# Side-chain replacements in a minibinder against a tRNA adenosine deaminase

The starting design was a 94-residue minibinder, modelled with one of its strands laid along a strand of tRNA(adenine(34)) deaminase from the Terrabacteria group. All structures and binding outcomes described here were computed, not measured.

Target sequence: MNDRYFMELAYKNAKKAYKMDESPIGAVIVRGNEVISCGYNKKNKTNDVTNHAEIIAIRKACKKLNNWRLNDCKIYITLEPCPMCASAIRQARIKEIYYNESNRNSQNIEIIEKILSVTDINPKVKITKTDFSDLAANNILNSFYQKKR

Starting binder sequence: GLNEEYLEELEKAMNSDKPSLFVLRKQEDGTYKLKGSDDPDEYMDYDPDDEETIPFIAKFNEEETKKFLEILEYAEKEGKSIQYLREKIFELFQ

A model of the two together, with the target as the first chain:
């Protein structure tokens, strides 16, 4: 399993956001073992509340594959997705979400799981928290919030 | 030739204990270049928006290496697109 390496790539993208004074969140979409797209947070720079790492990665993946359906894809995210991103991931038909850090201001994973398990024509989305604590131990997210205070 | 460059990268990967990040890029002359690293601190910069690249993570065994070389040689000889390679790589590592 290559989960560790895909998450490392997500953290490299989070560092790009940090360098641009954005929330240091990164996302990587993969198909099999191919990296299809990467995204990092751009909300402040673009004044676009929807420009989360996940949304950017989804847009890019759809363009690269020339398909709005990402059925064979997984998404690796440094931080627990918000409800907006969880819904977008479900609409894109991504089957699996991996995230490494929990949301420190909210433990709303139950809400995310409900969104991902809605029984309709879209397949259910599996969500798994990884435990790569050494990747998280960089304290880049803490440093970012300290700077903003 | 180009097969010698592929062999060097793949032999390095086969001798590694861990997966490597590879970047396969179609050249203007229809050939492909392969670069890889098994060290996360040495992961190559690549542009994931480049339509002529396939960045992928793999640990090759001997059988997979032989099949991958056959796929590359066929793709170069027949002028196959990057999309053909994307699908063949996907199938190879299922």
């Amino acid at each position: 399993m290559n989960d560790r390496y895909f998450m490392e790539l997500a953290y490299k993208n989070a560092k790009k956001a940090y360098k641009m004074d954005e929330s240091p969140i990164g996302a990587v979409i993969v198909r099999g073992n191919e990296v299809i797209s990467c995204g990092y947070n751009k909300k402040n720079k673009t004044n676009d509340v929807t420009n989360h790492a996940e949304i950017i990665a989804i847009r890019k993946a759809c363009k690269k594959l020339n398909n709005w359906r990402l059925n064979d894809c997984k998404i690796y995210i440094t931080l627990e997705p918000c409800p907006m991103c969880a819904s977008a991931i479900r609409q894109a038909r991504i089957k699996e979400i991996y995230y490494n850090e929990s949301n420190r201001n909210s433990q709303n994973i139950e809400i995310i799981e409900k969104i991902l398990s809605v029984t309709d024509i879209n397949p259910k989305v599996k969500i798994t928290k990884t435990d790569f604590s050494d990747l998280a131990a960089n304290n880049i997210l803490n440093s970012f919030y300290q700077k903003k205070r | 030739g180009l097969n010698e460059e592929y062999l060097e990268e793949l032999e390095k990967a086969m001798n590694s204990d861990k997966p490597s990040l590879f970047v396969l890029r179609k050249q203007e002359d229809g050939t492909y270049k392969l670069k890889g690293s098994d060290d996360p601190d040495e992961y190559m910069d690549y542009d994931p928006d480049d339509e002529e690249t396939i960045p992928f993570i793999a640990k090759f065994n001997e059988e997979e290496t032989k099949k991958f070389l056959e796929i590359l040689e066929y793709a170069e000889k027949e002028g196959k697109s990057i999309q053909y390679l994307r699908e063949k790589i996907f199938e190879l590592f299922q």

In the binder's third strand, P55 and I57 formed backbone hydrogen bonds with target V35 and N33, while I54 and F56 lay against target E34. On one side, binder P19, Y43 and I57 covered the target helix bearing Y5, F6, L9 and K12. On the other, the binder's fourth helix paired R86 with target E34 and E87 with target R31, and rested F90 on target R31, G32 and D72. Binder loop residues P48 and D49 reached target C38, K60 and K64.

Each candidate was compared with the parent sequence, the best design at that point.

## E87Y

With E87Y in place, binding was expected to decrease relative to the parent sequence. The glutamate had formed a salt bridge with target R31, which the neutral tyrosine only grazed. Loss of that charge pair plausibly contributed, although binder F56 and F93 also lost contact with target N33. The replacement was discarded.

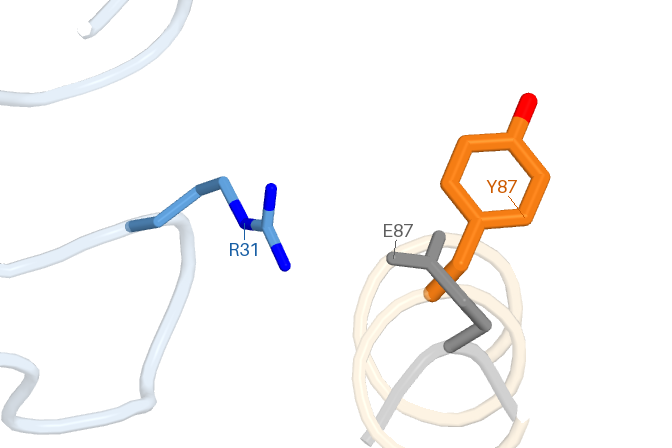
E87Y beside target R31, with the old side chain in gray, the new one in orange and the target in blue. In every panel, a dashed line is a polar contact in that particular model; the description keeps to bonds found in a majority of the models.

## P40I

P40I was predicted to help binding. In the binder's second helix, proline had offered a backbone hydrogen bond to target K12, whereas isoleucine settled against target E8 and L9. The branched hydrocarbon probably covered this helical face better. Binder T53 also gained a backbone hydrogen bond to target K64, and P40I was carried forward.

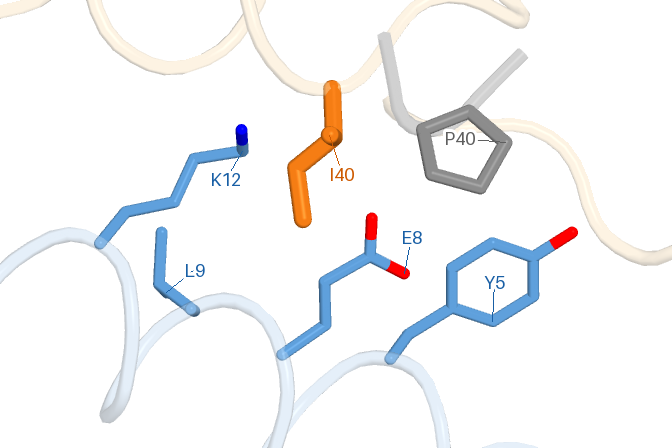
P40I with target Y5, E8, L9 and K12.

## L21Y

Following L21Y, the modelled complex showed impaired binding. Leucine and tyrosine both lay against target Y5 from the binder's first strand, so the local contact did not explain the result. Elsewhere, binder T53 lost its bond to target K64, and binder F56 its contact with target N33. The parent sequence was retained.

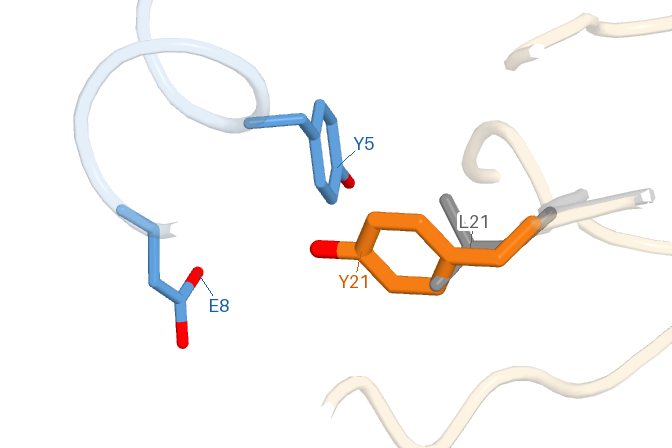
L21Y with target Y5 and E8.

## E51D, P55I and A58P

Applied together, E51D, P55I and A58P yielded a far looser predicted binder. Binder P55 had both touched target V35 and hydrogen-bonded to its backbone; I55 did neither, merely brushing target N33 and E34. Binder positions 51 and 58 made little contact before or after. Disturbed strand pairing was a likely cause, but no single replacement could be blamed, and none was kept.

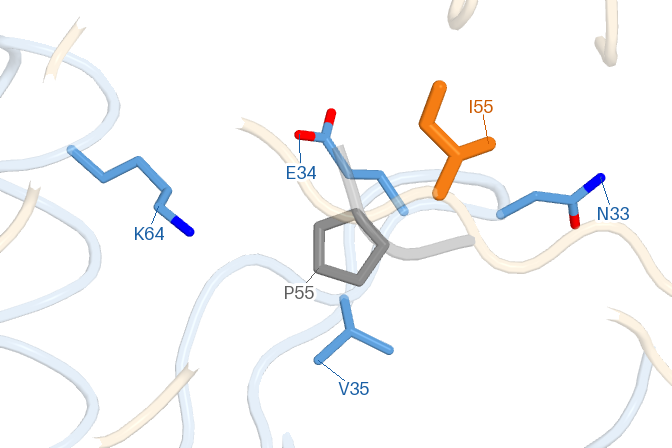
P55I with target N33, E34, V35 and K64.

## F90Y

F90Y appeared to be of little consequence for predicted binding. Either ring rested on target R31, G32 and D72, suggesting that the aromatic surface supplied the contact and the hydroxyl added little. The parent sequence kept phenylalanine.

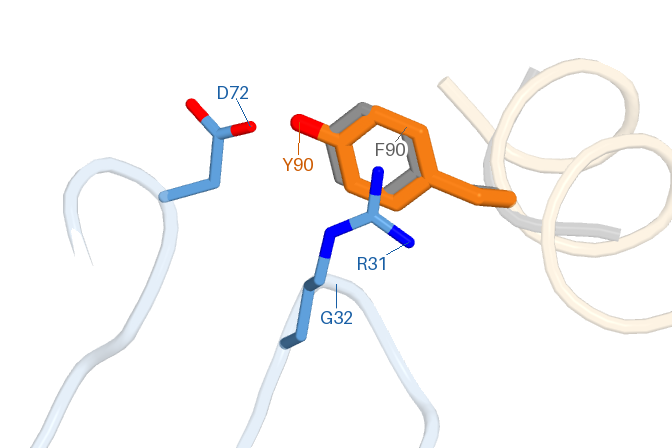
F90Y with target R31, G32 and D72.

## L21Y, P48L and E51P

Where L21Y, P48L and E51P were made together, predicted affinity climbed. In the binder loop, L48 kept the backbone hydrogen bond to target K64 but lost proline's contact with target C38, and position 51 exchanged a glancing contact with target K63 for one with K64. Binder Y21 only skimmed target Y5 and E8.

These contacts did not explain the gain. Since L21Y alone had been unfavorable, moving a proline along the loop may have mattered, though neither loop replacement was isolated. All three entered the parent sequence.

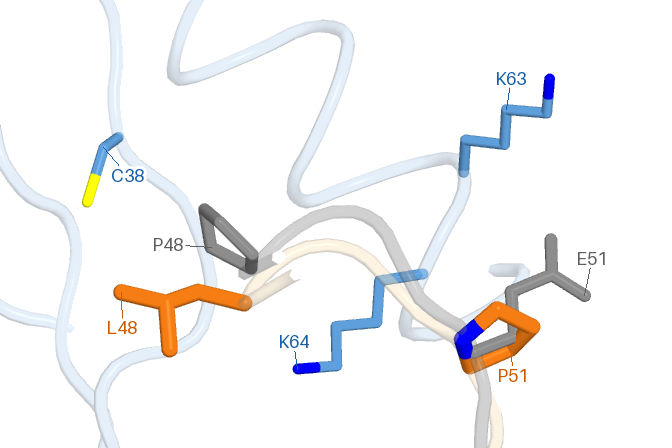
P48L and E51P with target C38, K63 and K64.

## F56L and I57V

Once F56L and I57V were introduced, binding was expected to stay about level. Binder L56 retained contact with target E34 but not N33, while V57 still met target Y5 and F6 and paired with the N33 backbone. The strand apparently tolerated smaller hydrophobic side chains here. Neither replacement was adopted.

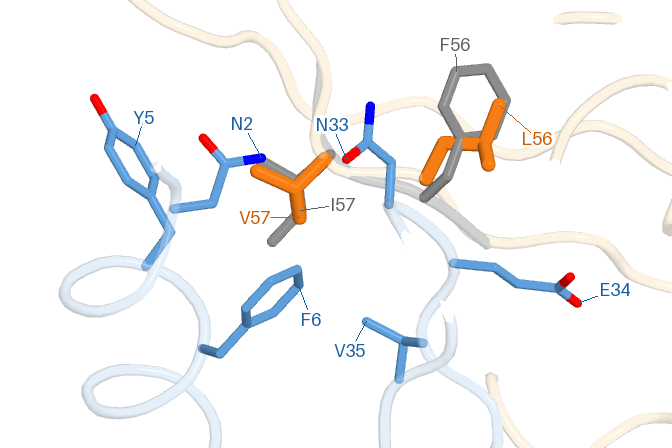
F56L and I57V with target N2, Y5, F6, N33, E34 and V35.

## I54V and R86P

I54V with R86P was predicted to hurt binding severely. Both original residues had touched target E34, and R86 had also formed a salt bridge with it and leaned on target L65. The candidate could not be placed reliably on the target. Proline removes the charge and tends to disrupt helices, a plausible explanation that could not be separated from I54V. Both were discarded.

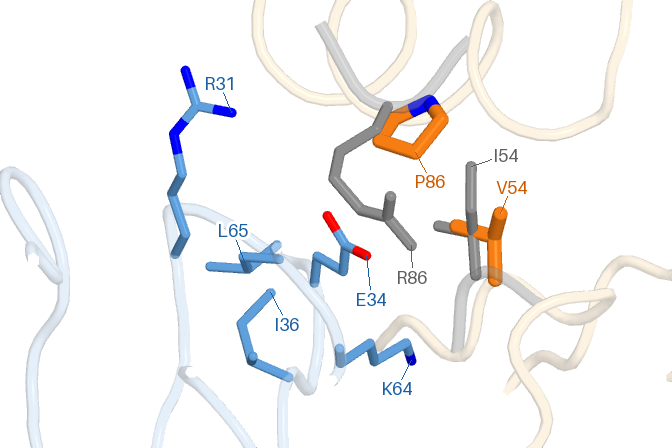
R86P and I54V with target R31, E34, I36, K64 and L65.

## Y21R, L48K and R86K

Following Y21R, L48K and R86K, computed binding was greatly impaired. No dependable arrangement emerged from which to read new contacts. Lysine at binder position 48 may have been repelled by target K60 and K64, and lysine at 86 may have matched arginine's hold on target E34 poorly. Binder Y21 had been peripheral. The effects could not be separated, and the candidate was dropped.

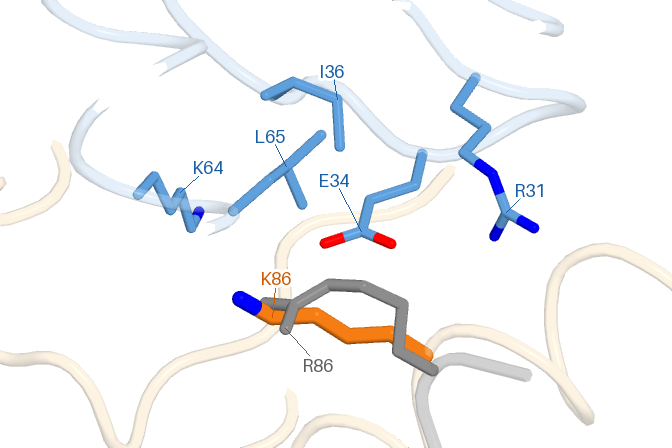
R86K, with the candidate laid onto the parent's pose, beside target R31, E34, I36, K64 and L65.

## L48D and I57V

L48D and I57V together yielded a looser predicted binder. Binder D48 gained a salt bridge with target K60 and a hydrogen bond to the target C38 backbone, but neighboring D49 lost its own bridge to K60. Binder V57 preserved the strand pairing. The added carboxylate thus seemed to take over an existing partner while crowding negative charge in the loop, although it was not tested alone. Neither replacement was kept.

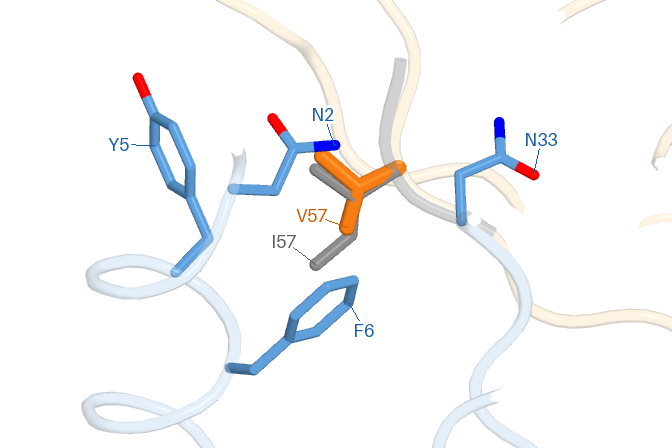
I57V with target N2, Y5, F6 and N33.

## D45E, I57V and F90Y

D45E, I57V and F90Y amounted to no clear change in predicted binding. Binder position 45 had no persistent target contact with either acid. Binder V57 still covered target Y5 and F6, and Y90 met the same residues as phenylalanine, as might be expected of conservative replacements. The parent sequence stood.

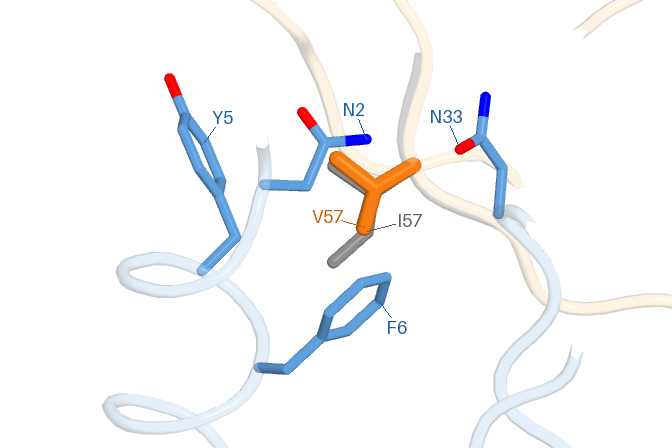
I57V beside target N2, Y5, F6 and N33.

## I57N and R86G

Where I57N and R86G were made, predicted affinity fell sharply. The complex could not be modelled with confidence. Asparagine put a polar amide where isoleucine had covered target Y5 and F6, and glycine removed the side chain that had engaged target E34 and L65. Either loss could have contributed, and both replacements were rejected.

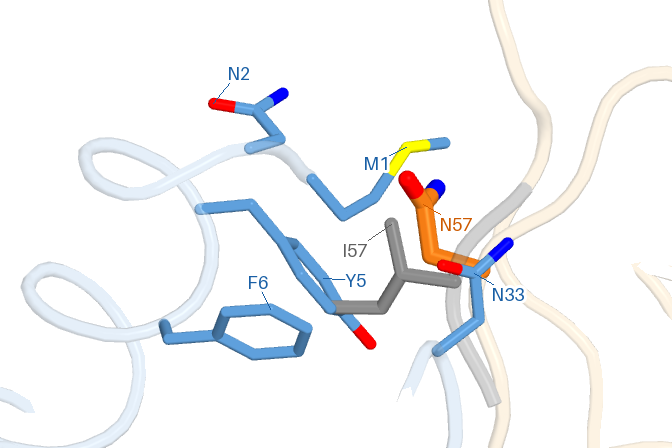
I57N with target M1, N2, Y5, F6 and N33.

## I54H, F56Q and F90Q

With I54H, F56Q and F90Q, binding was expected to decrease greatly. Binder I54 and F56 had lain over target E34, and F90 over target R31, G32 and D72. None of the more polar successors held a lasting contact, and the binder sat in a different pose. These hydrophobic residues probably helped to set its orientation collectively, and the parent sequence kept them.

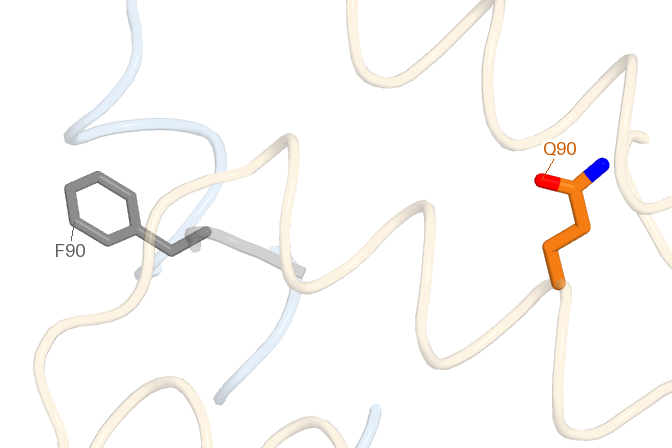
F90Q, with the old binder laid onto the new pose and no target residue near enough to draw.

## L48H and R86P

L48H with R86P was predicted to weaken binding substantially. Binder H48 retained the backbone hydrogen bond to target K64, but P86 lost the salt bridge with target E34 and the contact with target L65. Binder F90 also left target D72, and binder T53 lost its bond to target K64. The pattern suggested a disturbed fourth helix, without excluding an effect of histidine. Neither was adopted.

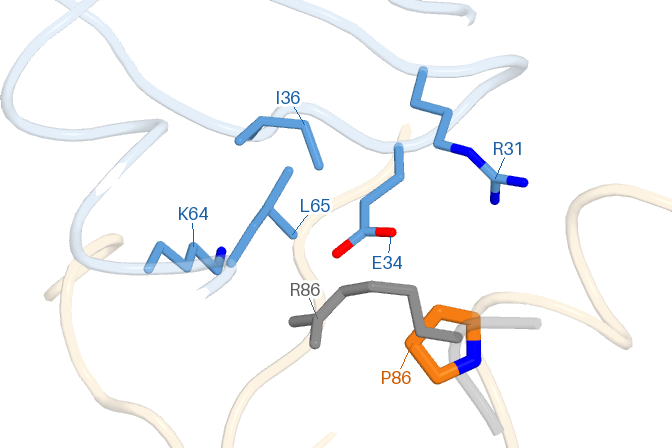
R86P with target R31, E34, I36, K64 and L65.

## F56L and Q83Y

Following F56L and Q83Y, the modelled complex showed improved binding. In the binder's fourth helix, Q83 had scarcely reached target K64, whereas Y83 lay against target L65 and N66. Binder L56 kept target E34 and released N33. Elsewhere, binder L48, D49 and I57 gained contacts with target L9, C38 and V35, respectively, while binder Y43 left target L9.

The tyrosine ring may have usefully extended the interface, but it was never tested alone. Both replacements were carried forward.

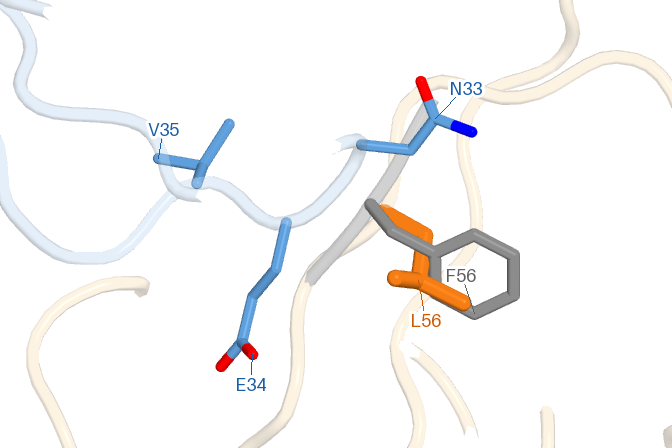
F56L with target N33, E34 and V35.

## D38E, F90Y and F93L

D38E, F90Y and F93L yielded a binder predicted to be roughly equivalent to the parent sequence. Binder loop position 38 remained without a consistent target partner, and Y90 preserved the ring's contacts. Binder L93 met target N33 as phenylalanine had, suggesting that this contact did not require an aromatic group. None was retained.

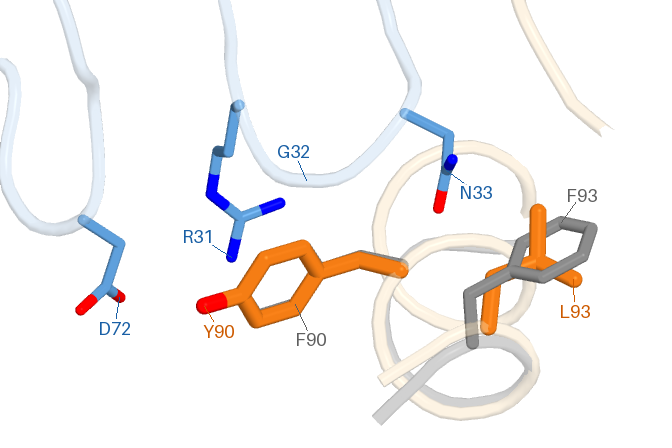
F90Y and F93L with target R31, G32, N33 and D72.

## I57V and F90Y

I57V with F90Y appeared neutral for predicted binding. Binder V57 traded side-chain contact with target V35 for N2, while keeping target Y5, F6 and the backbone pairing with N33. Binder Y90 kept its predecessor's partners. The main contacts evidently survived, and the parent sequence was left unchanged.

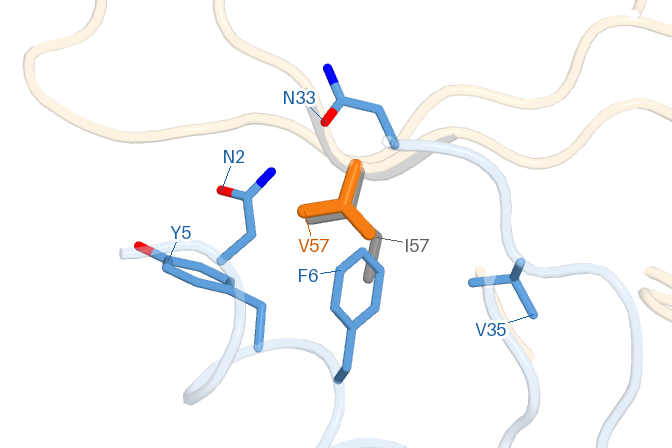
I57V with target N2, Y5, F6, N33 and V35.

## Y46H and F90Y

Where Y46H and F90Y were made, predicted affinity was essentially preserved. Neither tyrosine nor histidine at binder loop position 46 engaged the target consistently, and binder Y90 again rested on target R31, G32 and D72. The candidate was not taken forward.

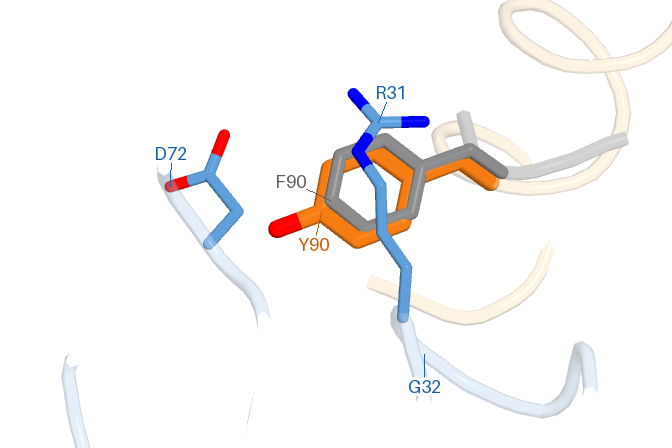
F90Y beside target R31, G32 and D72.

## The final design and the target's preferences

The best design came from the F56L and Q83Y candidate and carried L21Y, P40I, P48L, E51P, F56L and Q83Y. It was predicted to bind far better than the starting design, with a confidently modelled interface.

Final binder sequence: GLNEEYLEELEKAMNSDKPSYFVLRKQEDGTYKLKGSDDIDEYMDYDLDDPETIPLIAKFNEEETKKFLEILEYAEKEGKSIYYLREKIFELFQ

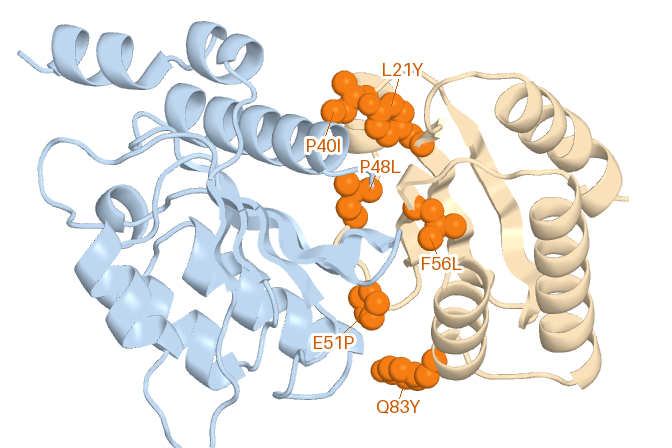
The final complex, with the target in pale blue, the binder in pale orange and side chains that differ from the start as orange spheres.

The predictions favored a binder strand paired with target N33 and V35, with proline at 55 and isoleucine or valine at 57 against target Y5 and F6. Around it, the favored binders had isoleucine at 54, leucine or phenylalanine at 56, and an aromatic ring at 90 over target R31, G32 and D72. Isoleucine at 40, against target E8 and L9, was the only replacement to improve predicted binding alone; binder L48, P51 and Y83 were favored within combinations.

The predictions also favored keeping binder R86 and E87 opposite target E34 and R31. Every candidate that replaced R86 fared far worse, even with lysine, although each carried other replacements. The changes to avoid, judged mostly from combinations, were those that broke these charge pairs, disturbed the strand pairing, placed a charge at binder position 48, or made the hydrophobic side chains at binder positions 54, 56, 57 and 90 polar.